# Residue replacements in a minibinder against nicotinate-nucleotide adenylyltransferase

Target, from Buchnera aphidicola: MPYTIDTLKELRKNIGYKRPLGFIIGLDNLVTLNQWHKWKELLIYCHLIVLPRTLHKKHIKNNILKAWVKNKTTRNYLLLHSNSNGYIFFSNTPYVNISSTKIRLLLKNNFSCPNLLPISVIHYIKKYNLYI

Starting binder, 91 residues: MSEEEEREFEALLREARRLAEELRELDRRLGRRMRVMKVPGSREAAEGGRRRRKVVAFYFDPSDEELEEARRLLRRIERFERRLFRFLARR

Folding the sequences together gives this model.
């Protein structure tokens, strides 16, 4: 069974280095990512798309990993389309509930709350019965 | 709210609707270029005592024009966010 980095290198050989590549992992894997073989190099090859596996909150405890994740995380999914690699994106990030209807509508149309890409990926996977 | 503030809020709302529509249209076009791949489970993914699960990767095969369009839309969204922040800060 290969290491994840070896799988990503093989994928890049097949698709090239220009195309945006997303790699889906669960939150439980993210919190221990610093134990993975060459984990700091993963984002050289892909974006990481993080899905919650449960309703339980899990927290990164390793301070080096925590800082690295904070530095690489984006809430703007257009960066996943416009860049080949390098970002972490959390799917189904909790929304801030806004009390004013006018302000909520304005912020709802602000694309800094970008759960659409991971949802559409999940929908596509389910629609074609592709492994989740 | 003053009449001037009300006009600015309405302009912000119109721009937000325009950006939302353009984003939905771009996402639809990019979705047609999405490829989903099954990938073998890895040693790290198998840790933790769970049954081996297949892992999913995906990529987009955008044209150079679609990439440029996405970058342009991103810049417009960033400008809109700055306008919104300034408007809210005055309140």
């Amino acid at each position: 069974m290969p290491y994840t980095i070896d799988t990503l290198k093989e994928l890049r050989k097949n698709i090239g280095y220009k195309r945006p590549l997303g790699f889906i992992i669960g939150l439980d894997n993210l919190v221990t990512l610093n134990q993975w073989h060459k984990w700091k190099e993963l984002l050289i090859y892909c974006h990481l798309i993080v899905l919650p596996r449960t309703l339980h909150k899990k927290h990164i405890k390793n301070n080096i990993l925590k800082a690295w994740v904070k530095n690489k995380t984006t809430r703007n999914y257009l960066l996943l389309h416009s860049n080949s690699n390098g970002y972490i994106f959390f799917s189904n990030t909790p929304y801030v509930n806004i009390s004013s209807t006018k302000i909520r509508l304005l912020l709802k149309n602000n694309f800094s709350c970008p759960n659409l890409l991971p949802i559409s990926v999940i929908h596509y996977i389910k629609k074609y019965n592709l492994y989740i | 709210m003053s009449e001037e503030e009300e006009r600015e809020f309405e302009a912000l709302l119109r721009e937000a609707r325009r950006l939302a529509e353009e984003l939905r249209e771009l996402d639809r076009r990019l979705g047609r270029r999405m490829r989903v791949m099954k990938v073998p489970g890895s040693r790290e993914a198998a840790e933790g005592g769970r049954r081996r699960r297949k892992v999913v990767a995906f990529y987009f095969d955008p044209s150079d024009e679609e990439l440029e369009e996405a970058r342009r839309l991103l810049r417009r969204i960033e400008r809109f966010e700055r306008r919104l922040f300034r408007f809210l800060a005055r309140r």

The binder's second strand pairs with the target's backbone from Pro20 to Ile24. Its second helix meets the target's N-terminus, Trp36 and His37, while its first and third helices rest against the target helix spanning Tyr77 to Ser82. All structures and binding effects here come from prediction, not measurement.

## E44D/V55T

Binder Glu44, in helix 2, hydrogen-bonds to target Thr4 and His37 and lies against Tyr3 and Trp36. Binder Val55, in strand 2, contacts target Phe23. The complex bearing E44D/V55T is predicted to be tighter than the starting one, and this mutant becomes the working design. Asp44 keeps the hydrogen bonds but leaves Tyr3. Thr55 retains Phe23 and adds a bond to the target's Ile24 backbone, which may reinforce the strand pairing, though neither replacement is tested alone.

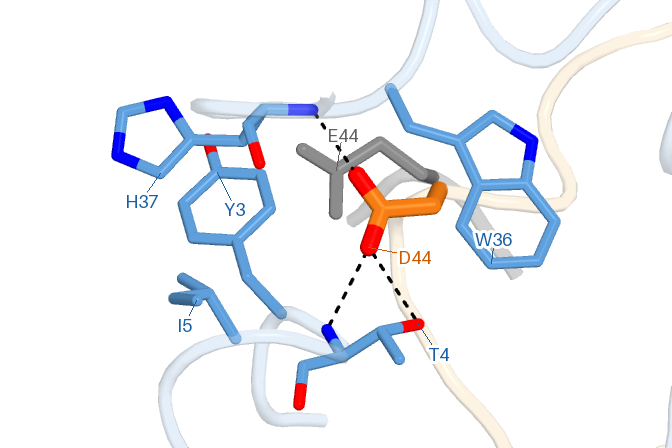
E44D (old side chain gray, new orange) near target Tyr3, Thr4, Trp36 and His37 (blue). Here and below, any dashes link polar atoms that lie close in one sampled model; the description keeps to bonds found in a majority of the models.

## F9L/K54W/L67K

In the binder, Phe9 of helix 1 contacts target Leu130, Lys54 of strand 2 has no steady partner, and Leu67 of helix 3 grazes target His81 and Ser82. Together, F9L/K54W/L67K improve predicted affinity and are carried forward. The binder repositions, but all three new side chains touch the target only lightly, leaving the gain unexplained.

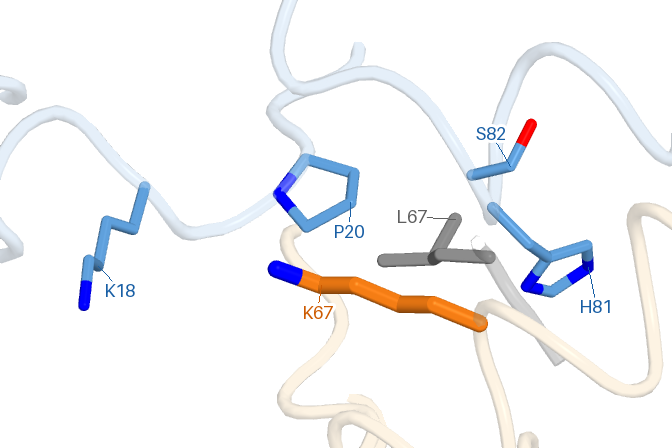
L67K with target Lys18, Pro20, His81 and Ser82.

## R50S

Binder loop residue Arg50 sits near the like charge of target Arg53. The R50S mutant's predicted engagement remains steady, so Arg50 stays. The pose moves and serine skims target Asp28 and Asn29. Any repulsion between the arginines apparently costs little.

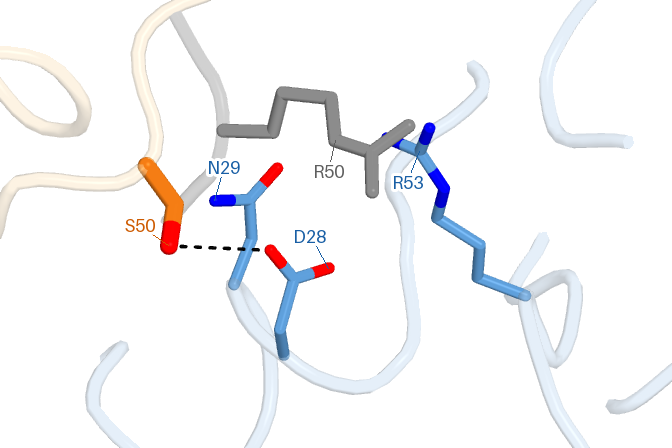
R50S with target Asp28, Asn29 and Arg53.

## R43F/E81D

Binder Arg43, in helix 2, lies against target Met1 and Tyr3 and shares a backbone hydrogen bond with Pro2. Binder Glu81, in helix 3, has no lasting contact. Computationally, R43F/E81D binds less favorably than the working design and is dropped. Phe43 keeps the same partners in a shifted pose and Asp81 finds none, so contacts do not account for the loss.

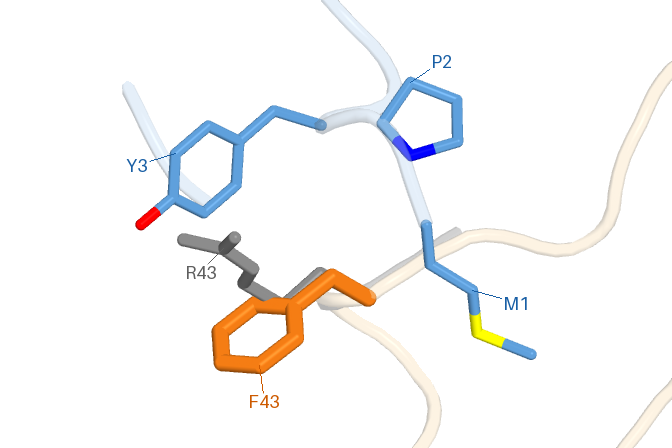
R43F with target Met1, Pro2 and Tyr3.

## L13I

Binder Leu13, in helix 1, makes no steady target contact. With L13I, predicted affinity matches the working design, which stands. Although the pose changes, isoleucine also lacks a partner, probably making this exchange of similar hydrophobic residues harmless.

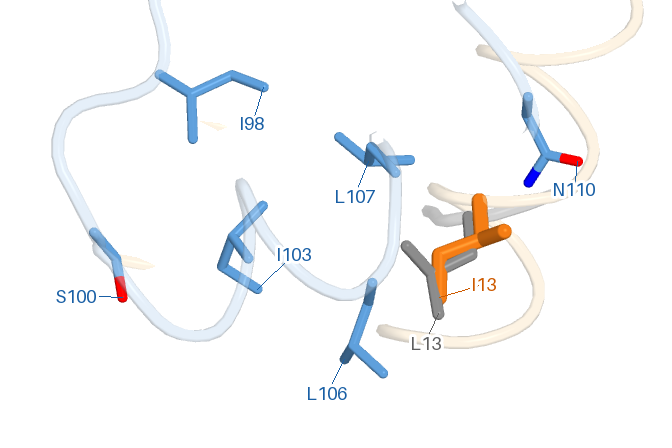
L13I with target Ile98, Ile103, Leu106 and Leu107.

## K67D

Binder Lys67 brushes target Lys18, His81 and Ser82. The modelled K67D complex is likely no different in strength, and lysine is retained. Aspartate still grazes the latter two residues, suggesting that charge matters little here in this design.

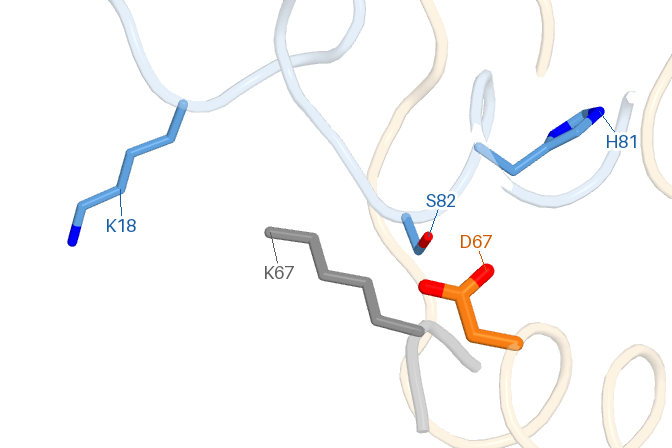
K67D with target Lys18, His81 and Ser82.

## L26D

Binder Leu26, in helix 1, just reaches target Leu78. L26D conserves predicted affinity and is not adopted. Aspartate hydrogen-bonds to target Tyr77, perhaps recovering only what it costs to shed water from a charged group.

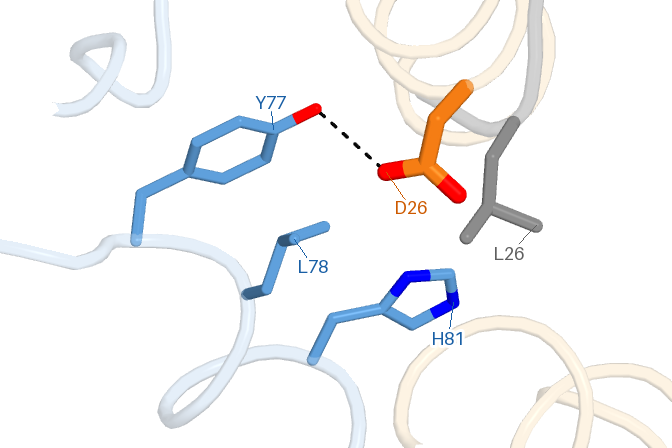
L26D with target Tyr77, Leu78 and His81.

## A16I/M37D

Binder Ala16, in helix 1, has no regular partner, while binder Met37, in strand 1, rests on target Leu11. The A16I/M37D mutant's predicted engagement fades sharply, and it is discarded. No reliable pose emerges. A charge against leucine is one plausible cause, and crowding by the larger Ile16 is another.

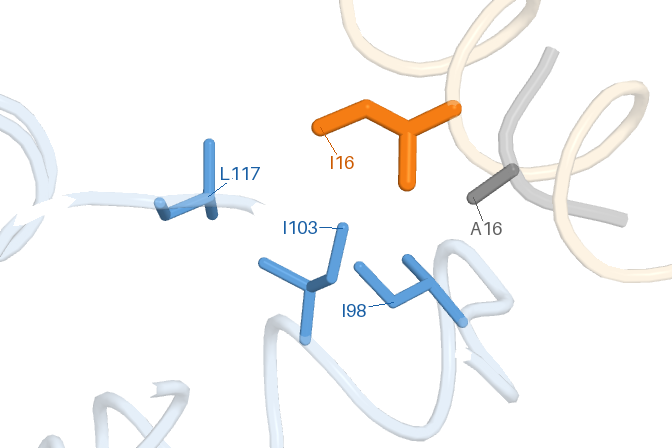
A16I with target Ile98, Ile103 and Leu117.

## R43D

Binder Arg43, against target Met1, Pro2 and Tyr3, is now replaced alone. Computationally, R43D binds unfavorably compared with the working design, so arginine stays. The pose shifts, and aspartate keeps Met1 and the Pro2 bond but loses Tyr3. Since Phe43 kept Tyr3 and its mutant also fell, arginine's flexible reach or charge may matter beyond simple packing.

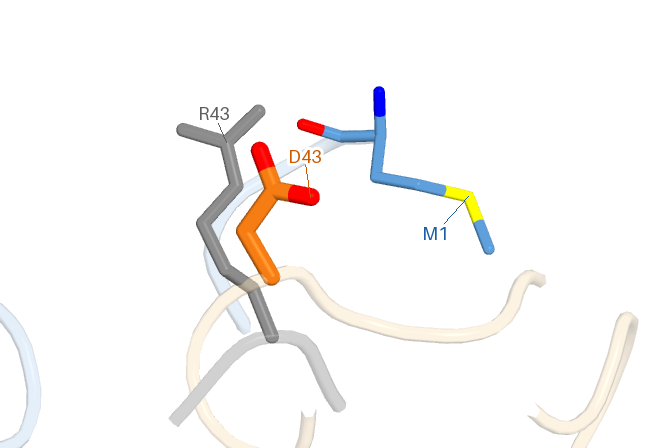
R43D with target Met1, the old binder overlaid on the new pose.

## M34I/S42G

Binder Met34, in strand 1, contacts target Pro118, Ser120 and Val121, and binder loop residue Ser42 hydrogen-bonds to target Thr4. With M34I/S42G, predicted affinity decreases, and neither replacement is kept. Ile34 only skims target Arg104 and Leu107, while glycine has no hydroxyl to offer Thr4. Either the lost packing or the lost bond could be responsible.

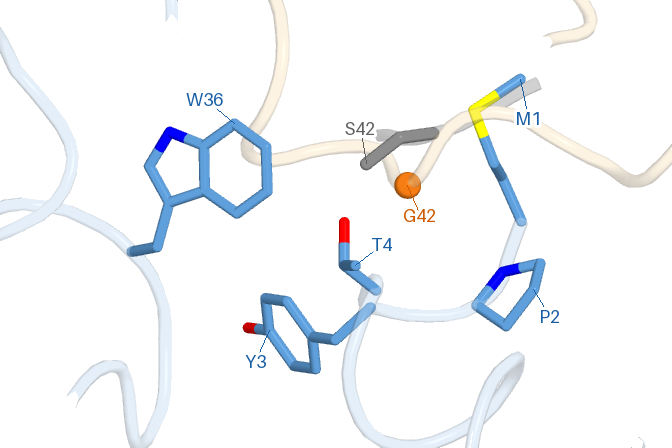
S42G with target Met1, Pro2, Tyr3, Thr4 and Trp36.

## R71Q

Binder Arg71, in helix 3, lies against target Ser82 and hydrogen-bonds to its backbone. The R71Q complex is predicted to be about as tight as the working design, which is unchanged. Glutamine keeps the contact without the bond. That bond may be dispensable, or offset by new ones from binder Asp27 to target Ser120.

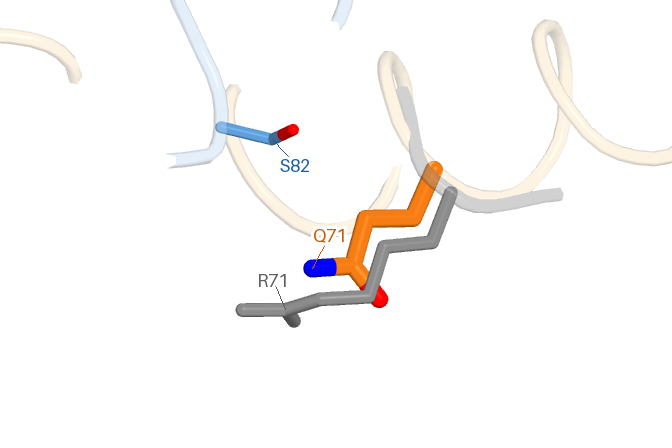
R71Q with target Ser82.

## L74A

Binder Leu74, in helix 3, contacts target Asn76 and Leu79. L74A gives improved predicted affinity and joins the working design. Alanine meets target Leu78 instead, and binder Glu81 gains a salt bridge to target Arg75. The smaller side chain may let the helices settle together more closely.

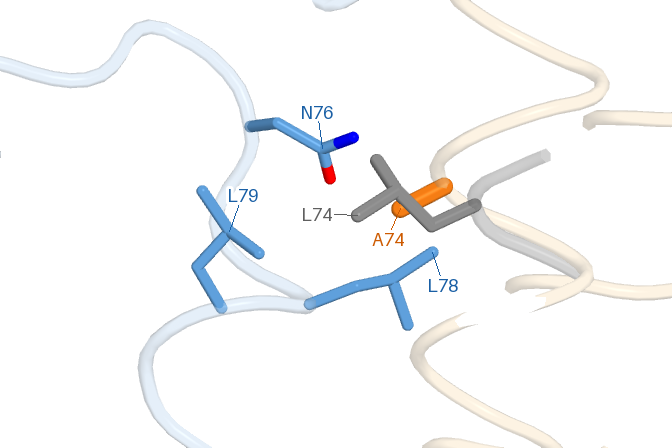
L74A with target Asn76, Leu78 and Leu79.

## D44V/R52D

Binder Asp44 hydrogen-bonds to the backbone of target Thr4 and His37 and contacts Trp36, while binder loop residue Arg52 grazes target Met1. The D44V/R52D mutant's predicted engagement weakens, and it is set aside. Asp52 gains a hydrogen bond to target Asn29 and a salt bridge to target Arg53. Valine, however, cannot make aspartate's bonds, and binder Arg43 loses its bond to Pro2. These losses probably outweigh the gains, although the replacements are not separated.

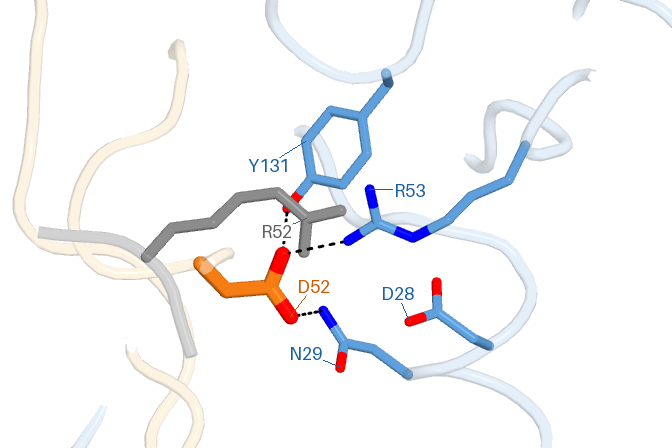
R52D with target Asp28, Asn29 and Arg53.

## F58Y

Binder Phe58, in strand 2, pairs with the backbone of target Gly22 and nestles against it, Ile24, Ile49 and Val121. Computationally, F58Y binds comparably to the working design, and phenylalanine stays. Tyrosine keeps all these contacts, suggesting that the ring matters and the hydroxyl adds little.

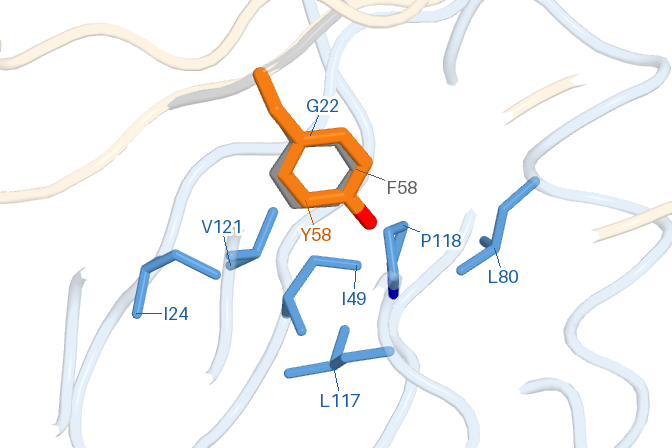
F58Y with target Gly22, Ile24, Ile49 and Val121.

## L23I/I77V

Binder Leu23, in helix 1, lies against target Tyr77 and Leu78, and binder Ile77, in helix 3, brushes Leu78. With L23I/I77V, predicted affinity increases, and both are carried forward. Ile23 holds Leu78, and both new side chains reach target Leu116. A better hydrophobic fit is plausible, though their separate contributions are unknown.

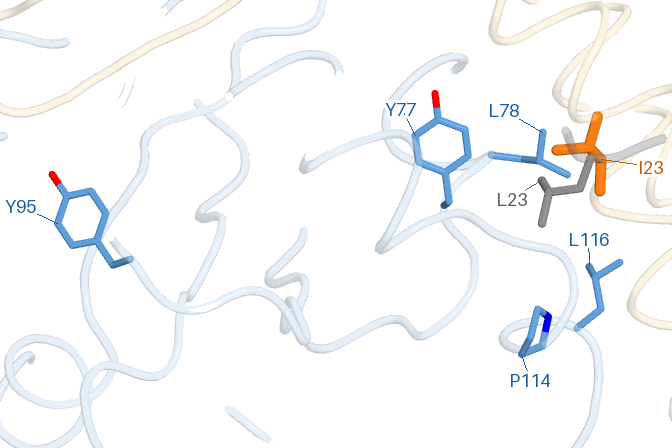
L23I with target Tyr77, Leu78 and Leu116.

## F58Y on the L23I/I77V background

Binder Phe58 now contacts target Leu107 along with Gly22, Ile24 and Ile49. The F58Y complex is again predicted to be no different in strength, so Phe58 remains. In a shifted pose, tyrosine trades Leu107 for Val121 and keeps the rest. Either ring seems to suit this hydrophobic patch.

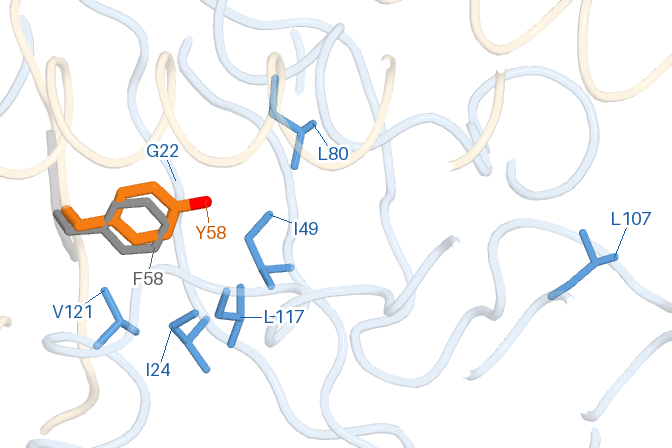
F58Y with target Gly22, Ile24, Ile49, Leu107 and Val121.

## P62I

Binder Pro62, in the loop after strand 2, rests on target Pro20. P62I improves predicted affinity and enters the working design. Isoleucine keeps that contact, while binder Asp64 gains a salt bridge to target Lys18 and binder Lys67 reaches target Pro20 and Ser84. Removing proline's backbone constraint may let the start of helix 3 seat better.

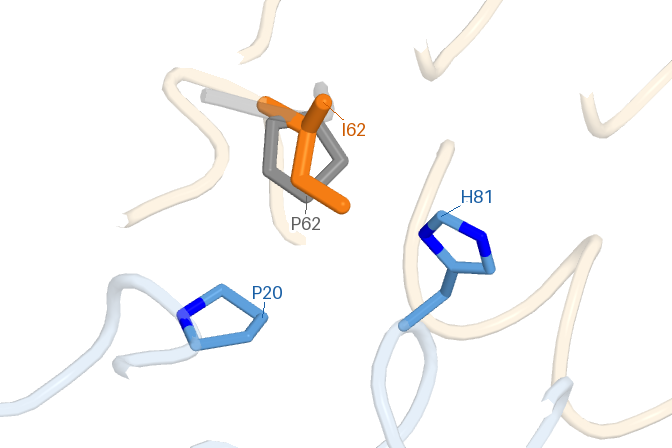
P62I with target Pro20 and His81.

## F60P

Binder Phe60, in strand 2, shares a backbone hydrogen bond with target Pro20 and packs against it and His81. The F60P mutant's predicted engagement falls steeply, and Phe60 is retained. The binder shifts, Pro60 merely grazes target Arg19, and binder Thr55 loses target Phe23 and Ile24. Lacking both an amide hydrogen and an aromatic ring, proline probably disrupts strand pairing and packing together.

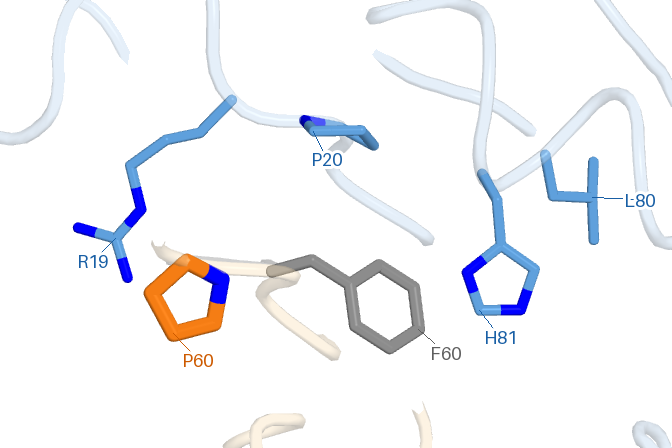
F60P with target Arg19, Pro20 and His81.

## The resulting design and the target's preferences

The best design overall carries F9L/L23I/E44D/K54W/V55T/P62I/L67K/L74A/I77V. It is predicted to bind far better than the start, with a confidently modelled interface.

Final binder: MSEEEERELEALLREARRLAEEIRELDRRLGRRMRVMKVPGSRDAAEGGRRRRWTVAFYFDISDEEKEEARRLARRVERFERRLFRFLARR

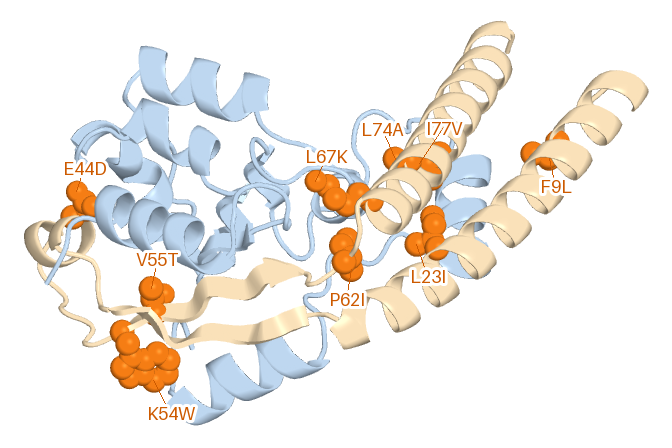
The final complex, target pale blue and binder pale orange, with side chains that differ from the start as orange spheres.

The predictions favor an intact binder strand paired with target Pro20 to Ile24. Along it sit Thr55, whose hydroxyl can reach the target backbone, hydrophobic Val56, and aromatic residues at 58 to 60, with phenylalanine or tyrosine equally acceptable at 58.

At the target's N-terminus, they favor binder Arg43 flanked by hydrogen-bonding side chains, Ser42 and Asp44. Against target Leu78, they favor hydrophobic binder residues, with isoleucine at 23 and a small alanine at 74. Isoleucine is preferred to proline at binder position 62, beside target Pro20.

The predictions argue against proline at binder position 60 and aspartate at 43. Less certainly, because the evidence comes from paired replacements, they discourage a charge at 37 opposite target Leu11, phenylalanine at 43, and removal of the polar groups at 42 and 44. Changing charge at peripheral binder positions 26, 50, 67 and 71 brings no predicted gain on its own.